Engineer: The target is nucleoid-associated protein J4F46_00670: MNRQKRRQAKRQQGKQQSQSQAQAHQPLAMLQKVQEELESLTVEGSAGGGVVKVVITGKQTVESVEIAPEAIEDLEMLQDLITAAVNDGLTKSQELASEKIGALTGGMNIPGLT

The starting binder is: SNESKEDKKLKKEIRRLLRKLAKSDDLKEQIKLLKQAIKVQKKYGASKELIMFFEVTYAFVIQYKGVSPKIDRKLQKFLKVVAKFGLKVFSQ

Here is the predicted structure of the unmutated complex.
């Protein structure tokens, strides 16, 4: 490593110390924690008093569907209940994501800004 | 101060982009500005942890943009806070 490259490395190290140790670690850790929570958390959508239940992830994907056996007797009603249960779960999943993203905004206090 | 003329220019450009990001009420514009700010930070040689924070922020916003109007508004507010954080870092 020549002298010029070593001087550039020292300057870069100084920038990293002033920017990373005191200022970037906590916001990054908080953001990564929220991402992990949204990937692991689920909500339950339901319809027909629990005749249809769906489990939906924080990523807006359906993880499971549970249907009471008696629902098979009326396919049009079942289709309506599935639609309602999925929409209920999607709404709850969106509310959960909105709350976690809002927490990022409020919990990301930046030292020295107030 | 050991800052080069080019480093001062890049830092000023980063601050310009972050000020625009903090003032914008358009999520598509905010995402574009965030991407540009990351590019200039890499050229400037900002710390790896700081660049990673902005990159993870970008990926997170891309993942959740357009899911609902409420989430889009929350992402907009979050990006304003991220911009203000960056301005604090690059003001010193």
């Amino acid at each position: 490593m020549n002298r010029q490259k070593r001087r550039q490395a020292k300057r870069q190290q100084g920038k990293q110390q002033s920017q990373s140790q005191a200022q970037a670690h906590q916001p990054l850790a908080m953001l990564q924690k929220v991402q992990e929570e949204l990937e692991s958390l689920t909500v339950e959508g339901s319809a027909g008093g629990g005749v249809v239940k769906v489990v939906i992830t924080g990523k807006q994907t359906v993880e499971s569907v549970e249907i009471a056996p008696e629902a098979i007797e009326d396919l049009e009603m079942l289709q309506d209940l599935i639609t309602a249960a999925v929409n209920d779960g999607l709404t709850k999943s969106q509310e959960l994501a909105s709350e976690k993203i809002g927490a990022l905004t409020g919990g990301m206090n930046i030292p020295g800004l107030t | 101060s050991n800052e080069s003329k080019e480093d001062k220019k890049l830092k000023k450009e980063i601050r310009r982009l972050l000020r625009k990001l903090a003032k914008s009420d358009d999520l598509k514009e905010q995402i574009k500005l965030l991407k540009q700010a990351i590019k200039v930070q890499k050229k400037y040689g900002a710390s790896k942890e700081l660049i990673m924070f902005f990159e993870v922020t970008y990926a997170f916003v891309i993942q959740y943009k357009g899911v609902s109007p409420k989430i889009d508004r929350k992402l907009q507010k979050f990006l304003k806070v991220v911009a203000k954080f960056g301005l604090k870092v690059f003001s010193q």

Analyst: Every structure and binding effect here is a computed estimate, not a measurement.

Engineer: Do the binder replacements N2E, S47H, S68L and V82L improve affinity? None of the original residues keeps a steady hold on the target.

Analyst: No, predicted affinity drops sharply. The pose shifts, with His47 hydrogen-bonding to target Ser20 and Leu68 meeting target Gln94. These new contacts don't explain the loss.

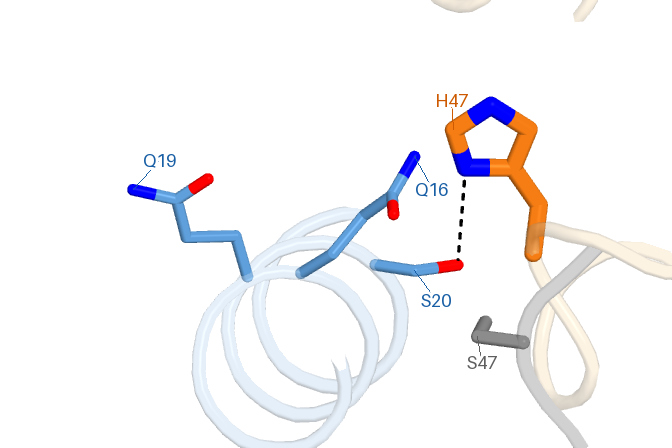
S47H near target Gln16, Gln19 and Ser20, with the old side chain gray, the new one orange and target residues blue. The close-ups each come from a single predicted structure, whose polar contacts are dashed; the text goes by what most predictions agree on, which may be fewer bonds.

Engineer: Is V89I predicted to make a better binder? Val89, in helix 4, has no lasting target contact.

Analyst: Yes, predicted better, and it becomes the baseline. Ile89 has no lasting contact either, but the pose shifts and binder Val81 reaches target Thr105, so the benefit may be indirect.

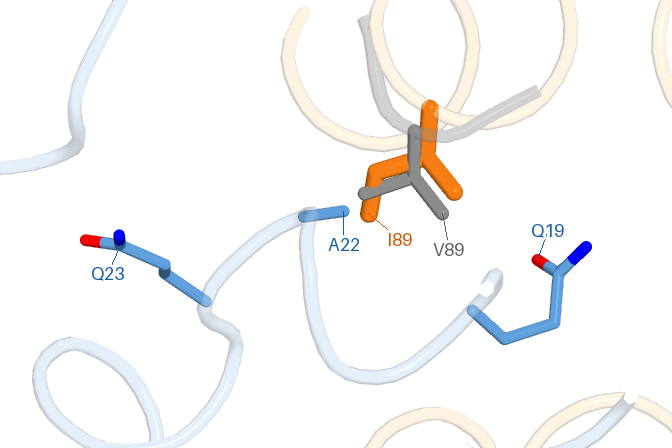
V89I with target Gln19, Ala22 and Gln23.

Engineer: What consequence does F85K have? Phe85 rests against target Ala24, Pro27, Ile110 and Leu113.

Analyst: Predicted binding is about unchanged, so the baseline stays. The binder adopts a different pose, where Lys85 only grazes target Gln79 and Thr83, so this says little about the original site.

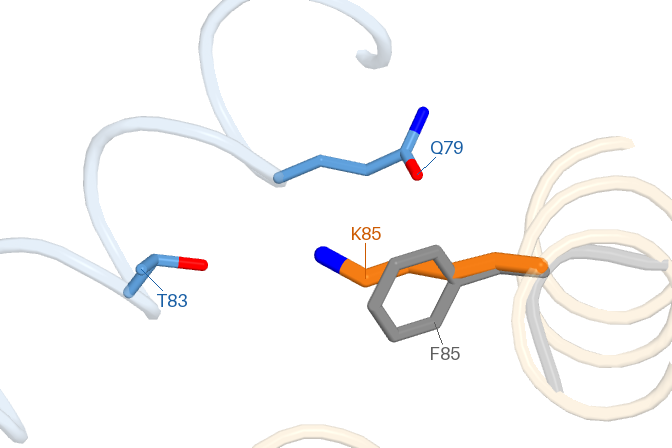
F85K near target Gln79 and Thr83, with the old binder laid onto the new pose.

Engineer: Do G45V, L50F, K70R and F78H raise affinity? Gly45 grazes target Lys15, Leu50 meets target Ala24, and Lys70 contacts target Ser98 and salt-bridges to Glu95. Phe78 lies against target Leu31, Leu104 and Met108, with a backbone hydrogen bond to Thr105.

Analyst: No, predicted affinity falls steeply, and no reliable pose emerges. Polar histidine may suit that greasy patch poorly, but any of the four could be responsible.

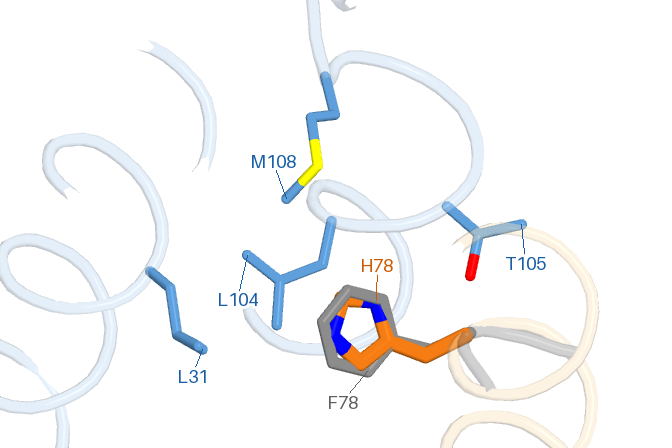
F78H overlaid on the earlier pose, near target Leu31, Leu104, Thr105 and Met108.

Engineer: Is the candidate with F60L, Q63H, K74D and F85K better? Phe60 contacts target Leu31, Gln35, Leu38, Ile101 and Leu104, while Gln63 brushes target Gln35, Glu39 and Lys59. Lys74 meets target Ile101, and Phe85 sits as before.

Analyst: Yes, predicted better, and all four join the baseline. In a shifted pose, Leu60 keeps target Gln35 and Leu38, His63 settles against target Glu39 and Lys59, and Asp74 hydrogen-bonds to target Ser98. Lys85 lies along target Met108, Ile110 and Leu113, while binder Leu50 and Phe53 gain Ile110. Engaging this hydrophobic tail may help, though no single replacement can take the credit.

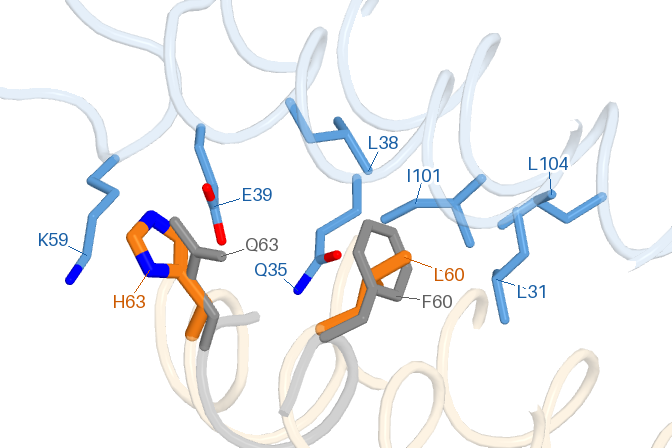
F60L and Q63H with target Leu31, Gln35, Leu38, Glu39, Lys59, Ile101 and Leu104.

Engineer: What do D74T, F78L, G86S and I89L do? Asp74 contacts target Ser98 and Ile101, and Phe78 target Leu104 and Met108. Gly86 skims target Ile110, and Ile89 meets target Ile110, Gly112 and Leu113.

Analyst: Predicted binding weakens. Thr74 keeps the hydrogen bond, Leu78 adds target Thr105, and Ser86 changes little. Leu89 retains only target Gly112, and binder Leu50 loses target Ile110, suggesting a looser grip on the tail.

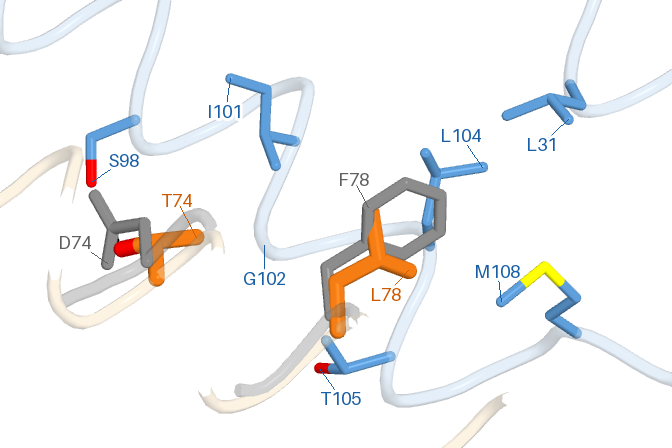
F78L and D74T with target Ser98, Ile101, Leu104, Thr105 and Met108.

Engineer: Does I71S improve affinity? Ile71 nestles against target Ala97, Ser98 and Ile101.

Analyst: No, predicted affinity plunges, with no dependable pose. Serine is probably too small and polar to cover this face of the target helix.

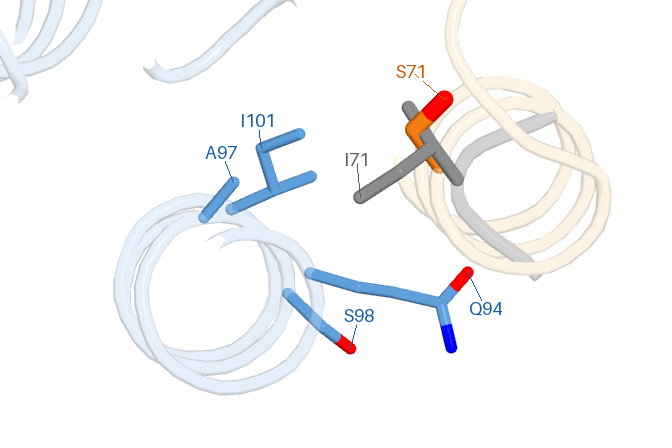
I71S overlaid on the earlier pose, near target Gln94, Ala97, Ser98 and Ile101.

Engineer: Is K85Y the better binder? Lys85 runs along target Met108, Ile110 and Leu113.

Analyst: No, predicted worse. Tyr85 hydrogen-bonds to the backbone of target Gln23 and Ala24 and touches Pro27 and Ile110. The pose shifts, and binder Leu50 and Phe53 lose target Ile110. The ring seems to favor the nearby helix at the tail's expense.

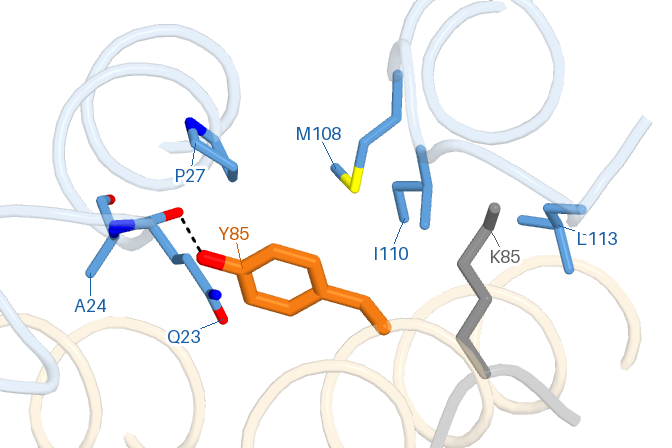
K85Y with target Gln23, Ala24, Pro27, Met108, Ile110 and Leu113.

Engineer: What follows from E49R and F53W in helix 3? Glu49 touches target Leu28 and Pro111. Phe53 sits among target Pro27, Leu28, Leu31, Met108, Ile110 and Pro111.

Analyst: Predicted binding becomes much weaker. The pose moves, Arg49 meets target Gln21, His25 and Leu28, and Trp53 keeps only target Pro27 and Leu28. Tryptophan may be too bulky to bridge helix and tail, though arginine could share the blame.

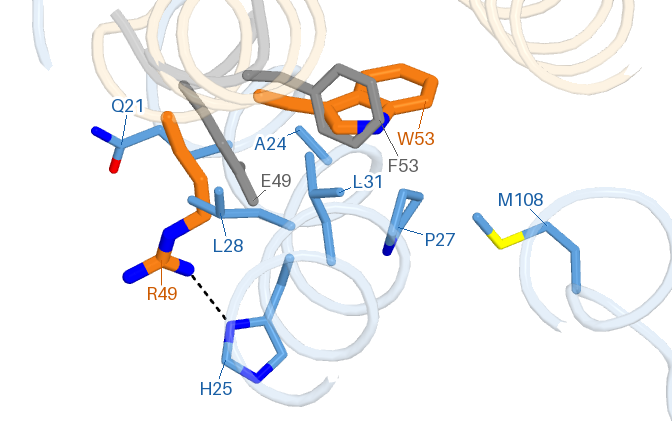
F53W and E49R with target Gln21, His25, Pro27, Leu28, Leu31 and Met108.

Engineer: Does V67D raise affinity? Val67, in a binder loop, leans on target Lys59 and Gln60.

Analyst: No, predicted affinity drops heavily, and the pose is uncertain. Despite the neighboring lysine, this spot probably needs nonpolar packing more than an opposite charge.

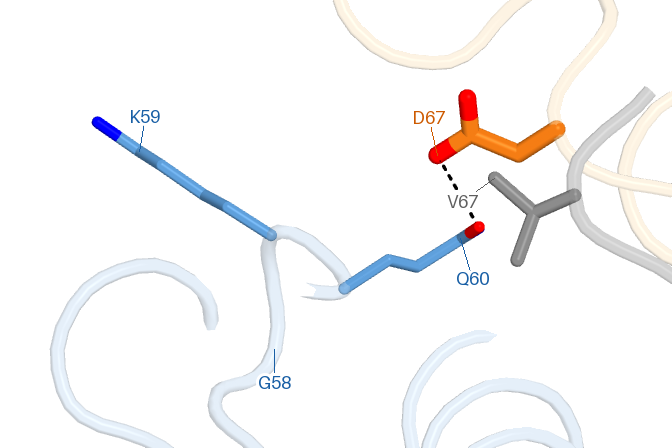
V67D with target Gly58, Lys59 and Gln60.

Engineer: Are V56F and H63R better together? Val56 contacts target Leu31, Gln32 and Gln35, and His63 target Glu39 and Lys59.

Analyst: No, predicted worse. Phe56 adds target Leu28, but binder Leu60 loses target Leu38. Arg63 salt-bridges to target Glu39 while approaching the positive Lys59. Crowding or repulsion could outweigh the gains.

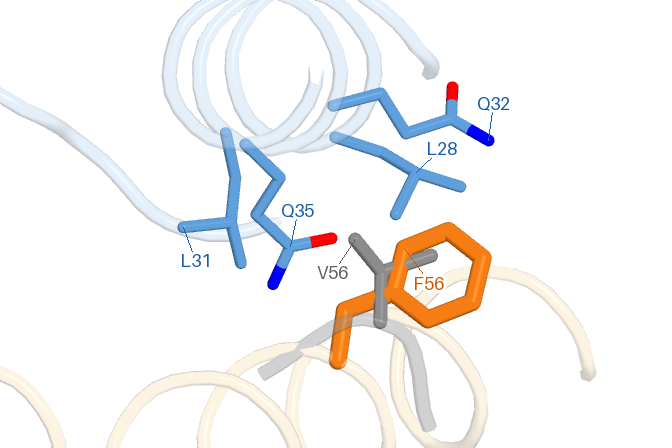
V56F with target Leu28, Leu31, Gln32 and Gln35.

Engineer: How do V67F, K70E, D74R and V82I affect binding? Val67 sits as before, and Val82 touches target Met108. Lys70 and Asp74 hydrogen-bond to target Ser98, and meet target Gln94 and Ile101 respectively.

Analyst: Predicted binding is far weaker, without a trustworthy pose. The charge reversals or the bulk at 67 might be responsible, but their effects can't be separated.

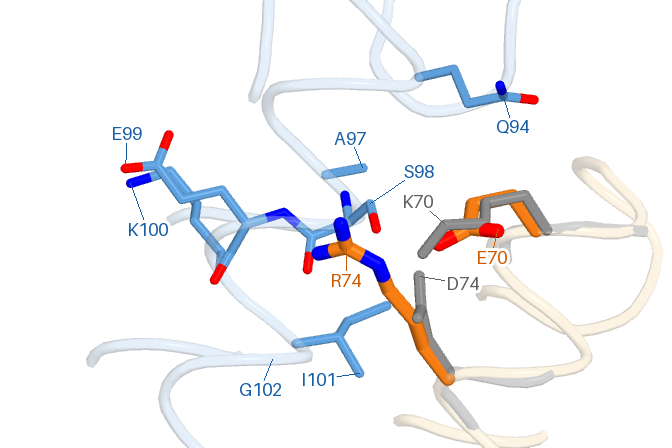
D74R and K70E overlaid on the earlier pose, near target Gln94, Ser98 and Ile101.

Engineer: Do I62E, H63Q, V81G and K85F improve affinity? Ile62 has no steady contact, His63 meets target Glu39 and Lys59, and Val81 and Lys85 share target Met108.

Analyst: No, predicted affinity drops. In a shifted pose, Glu62 stays clear of the target, while Gln63 and Gly81 barely reach it. Phe85 meets target Ala24, Pro27 and Pro111. As with tyrosine, several tail contacts disappear, which may explain the loss.

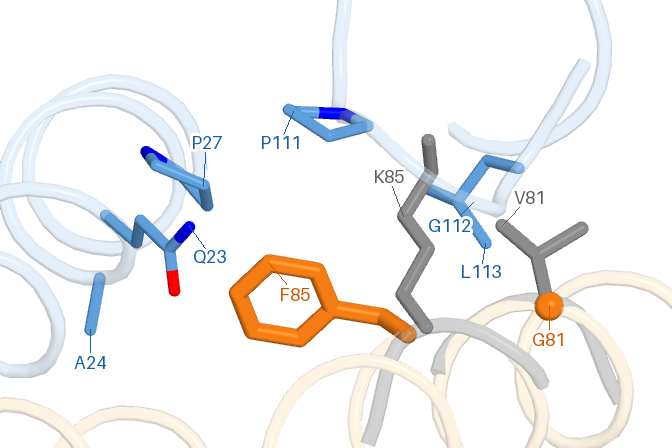
K85F and V81G near target Ala24, Pro27, Pro111, Gly112 and Leu113, with the old binder laid onto the new pose.

Engineer: Is the S68H and I89V candidate better? Ser68 hydrogen-bonds to target Gln94, and Ile89 contacts target Ile110, Gly112 and Leu113.

Analyst: Yes, predicted better, and both enter the baseline. His68 rests against target Gln94, and the restored Val89 keeps isoleucine's partners. Binder Ile71 also reaches target Gln94, and binder Gln92 hydrogen-bonds to the backbone of target Gly112. Both ends of helix 4 may be better seated.

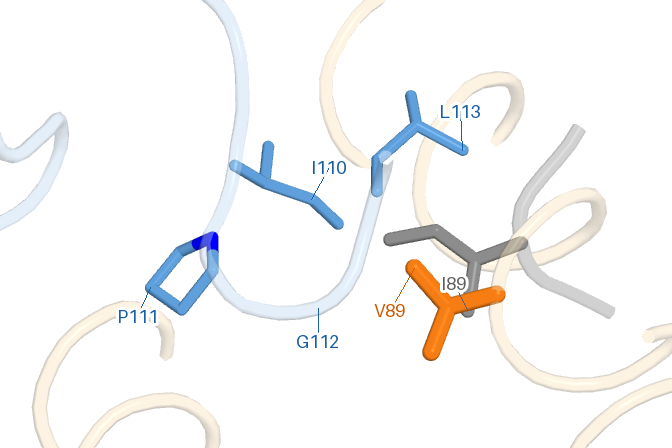
I89V with target Ile110, Pro111, Gly112 and Leu113.

Engineer: What consequence does E49T have? Glu49 touches target Leu28 and Pro111.

Analyst: Essentially none is predicted, and the baseline stands. Thr49 keeps both partners and adds target His25, so the negative charge appears dispensable.

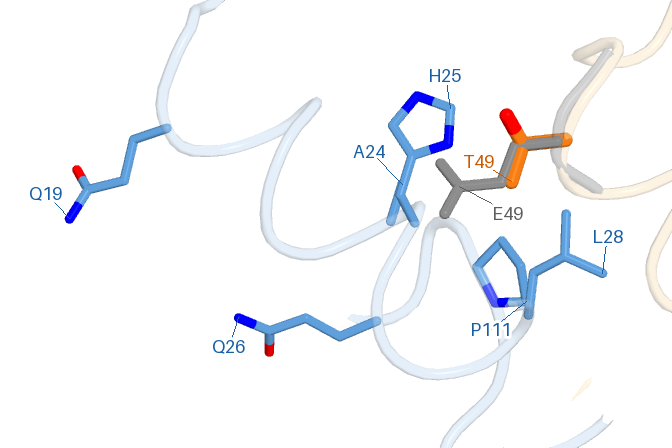
E49T with target His25, Leu28 and Pro111.

Engineer: Does V67H raise affinity? Val67 still leans on target Lys59 and Gln60.

Analyst: No, predicted affinity falls sharply. His67 keeps only target Lys59, and binder His63 loses target Glu39. Together with the aspartate result, this suggests a need for something compact and nonpolar.

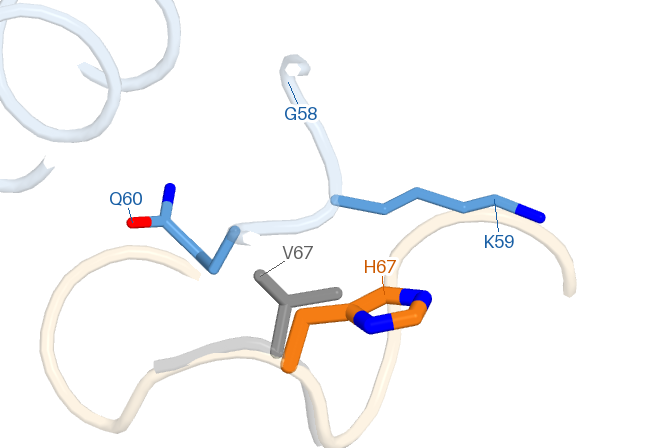
V67H with target Gly58, Lys59 and Gln60.

Engineer: Do K48V, L50V, K70R and K85E make a better binder? Lys48 has no steady partner, Leu50 contacts target Ile110 and Pro111, and Lys70 target Gln94. Lys85 lines the tail and hydrogen-bonds to the backbone of target Met108.

Analyst: No, predicted worse. Val48 and Arg70 change little, but Val50 loses contact and Glu85 keeps only target Ile110. Shorter side chains probably loosen the tail, and glutamate cannot donate lysine's hydrogen bond.

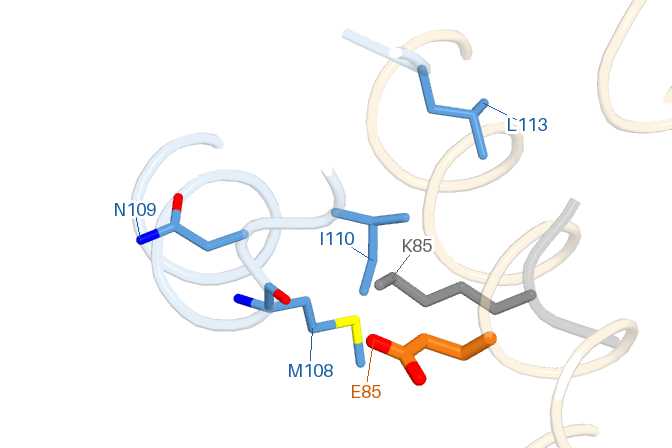
K85E with target Met108, Asn109, Ile110 and Leu113.

Engineer: What do E49L, H63K, Y64F and K77Y do? Glu49 and His63 sit as before, and Lys77 skims target Thr105. Tyr64 contacts target Leu38, Gly58 and Ala97, hydrogen-bonding to the Leu38 backbone.

Analyst: Predicted binding becomes much weaker, and no pose is convincing. Losing the tyrosine hydroxyl or placing lysine beside target Lys59 could hurt, but neither is isolated.

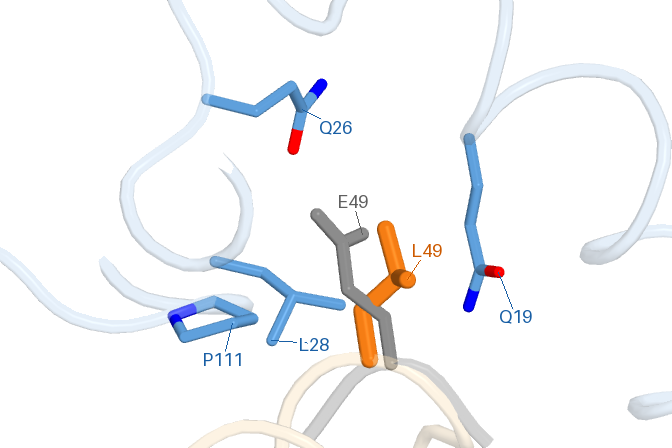
E49L overlaid on the earlier pose, near target Leu28 and Pro111.

Engineer: Which design is best overall?

Analyst: The one carrying F60L, Q63H, S68H, K74D and F85K. It is predicted to bind far better than the start, with a confidently modelled interface: SNESKEDKKLKKEIRRLLRKLAKSDDLKEQIKLLKQAIKVQKKYGASKELIMFFEVTYALVIHYKGVHPKIDRDLQKFLKVVAKKGLKVFSQ

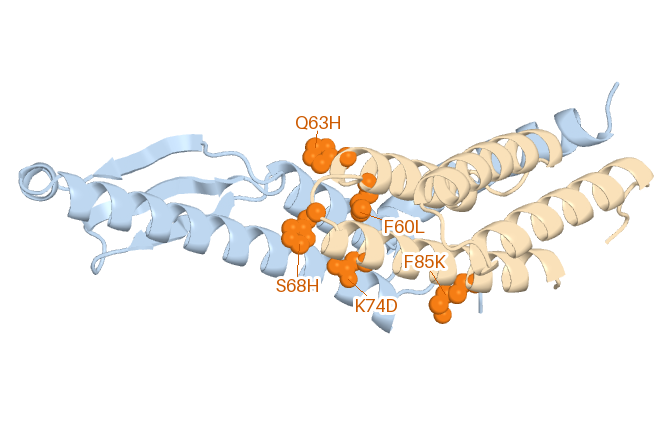
The final complex, with the target pale blue, the binder pale orange and the changed side chains as orange spheres.

Engineer: What does this target want from a binder?

Analyst: The predictions favor hydrophobic coverage of its helices and tail. Binder Phe53 bridges target Leu28, Leu31 and the tail, while Val56 and Leu60 follow the same target helix. Binder Ile71, Leu75 and Phe78 cover target Ala97, Ile101 and Leu104. Binder Leu50, Val89 and the long, flexible Lys85 hold the tail around target Ile110, and compact Val67 fits against target Lys59 and Gln60.

Polar groups complete the fit: binder Tyr64, Asp74, Lys85 and Gln92 supply hydrogen bonds, and His63 and His68 meet polar target side chains. Position 49 tolerates threonine.

The predictions argue most directly against aspartate or histidine at 67, serine at 71 and tyrosine at 85. Less certainly, since those replacements come in groups, they discourage extra bulk at 53 or 56, a shorter side chain at 50 and a positive charge at 63.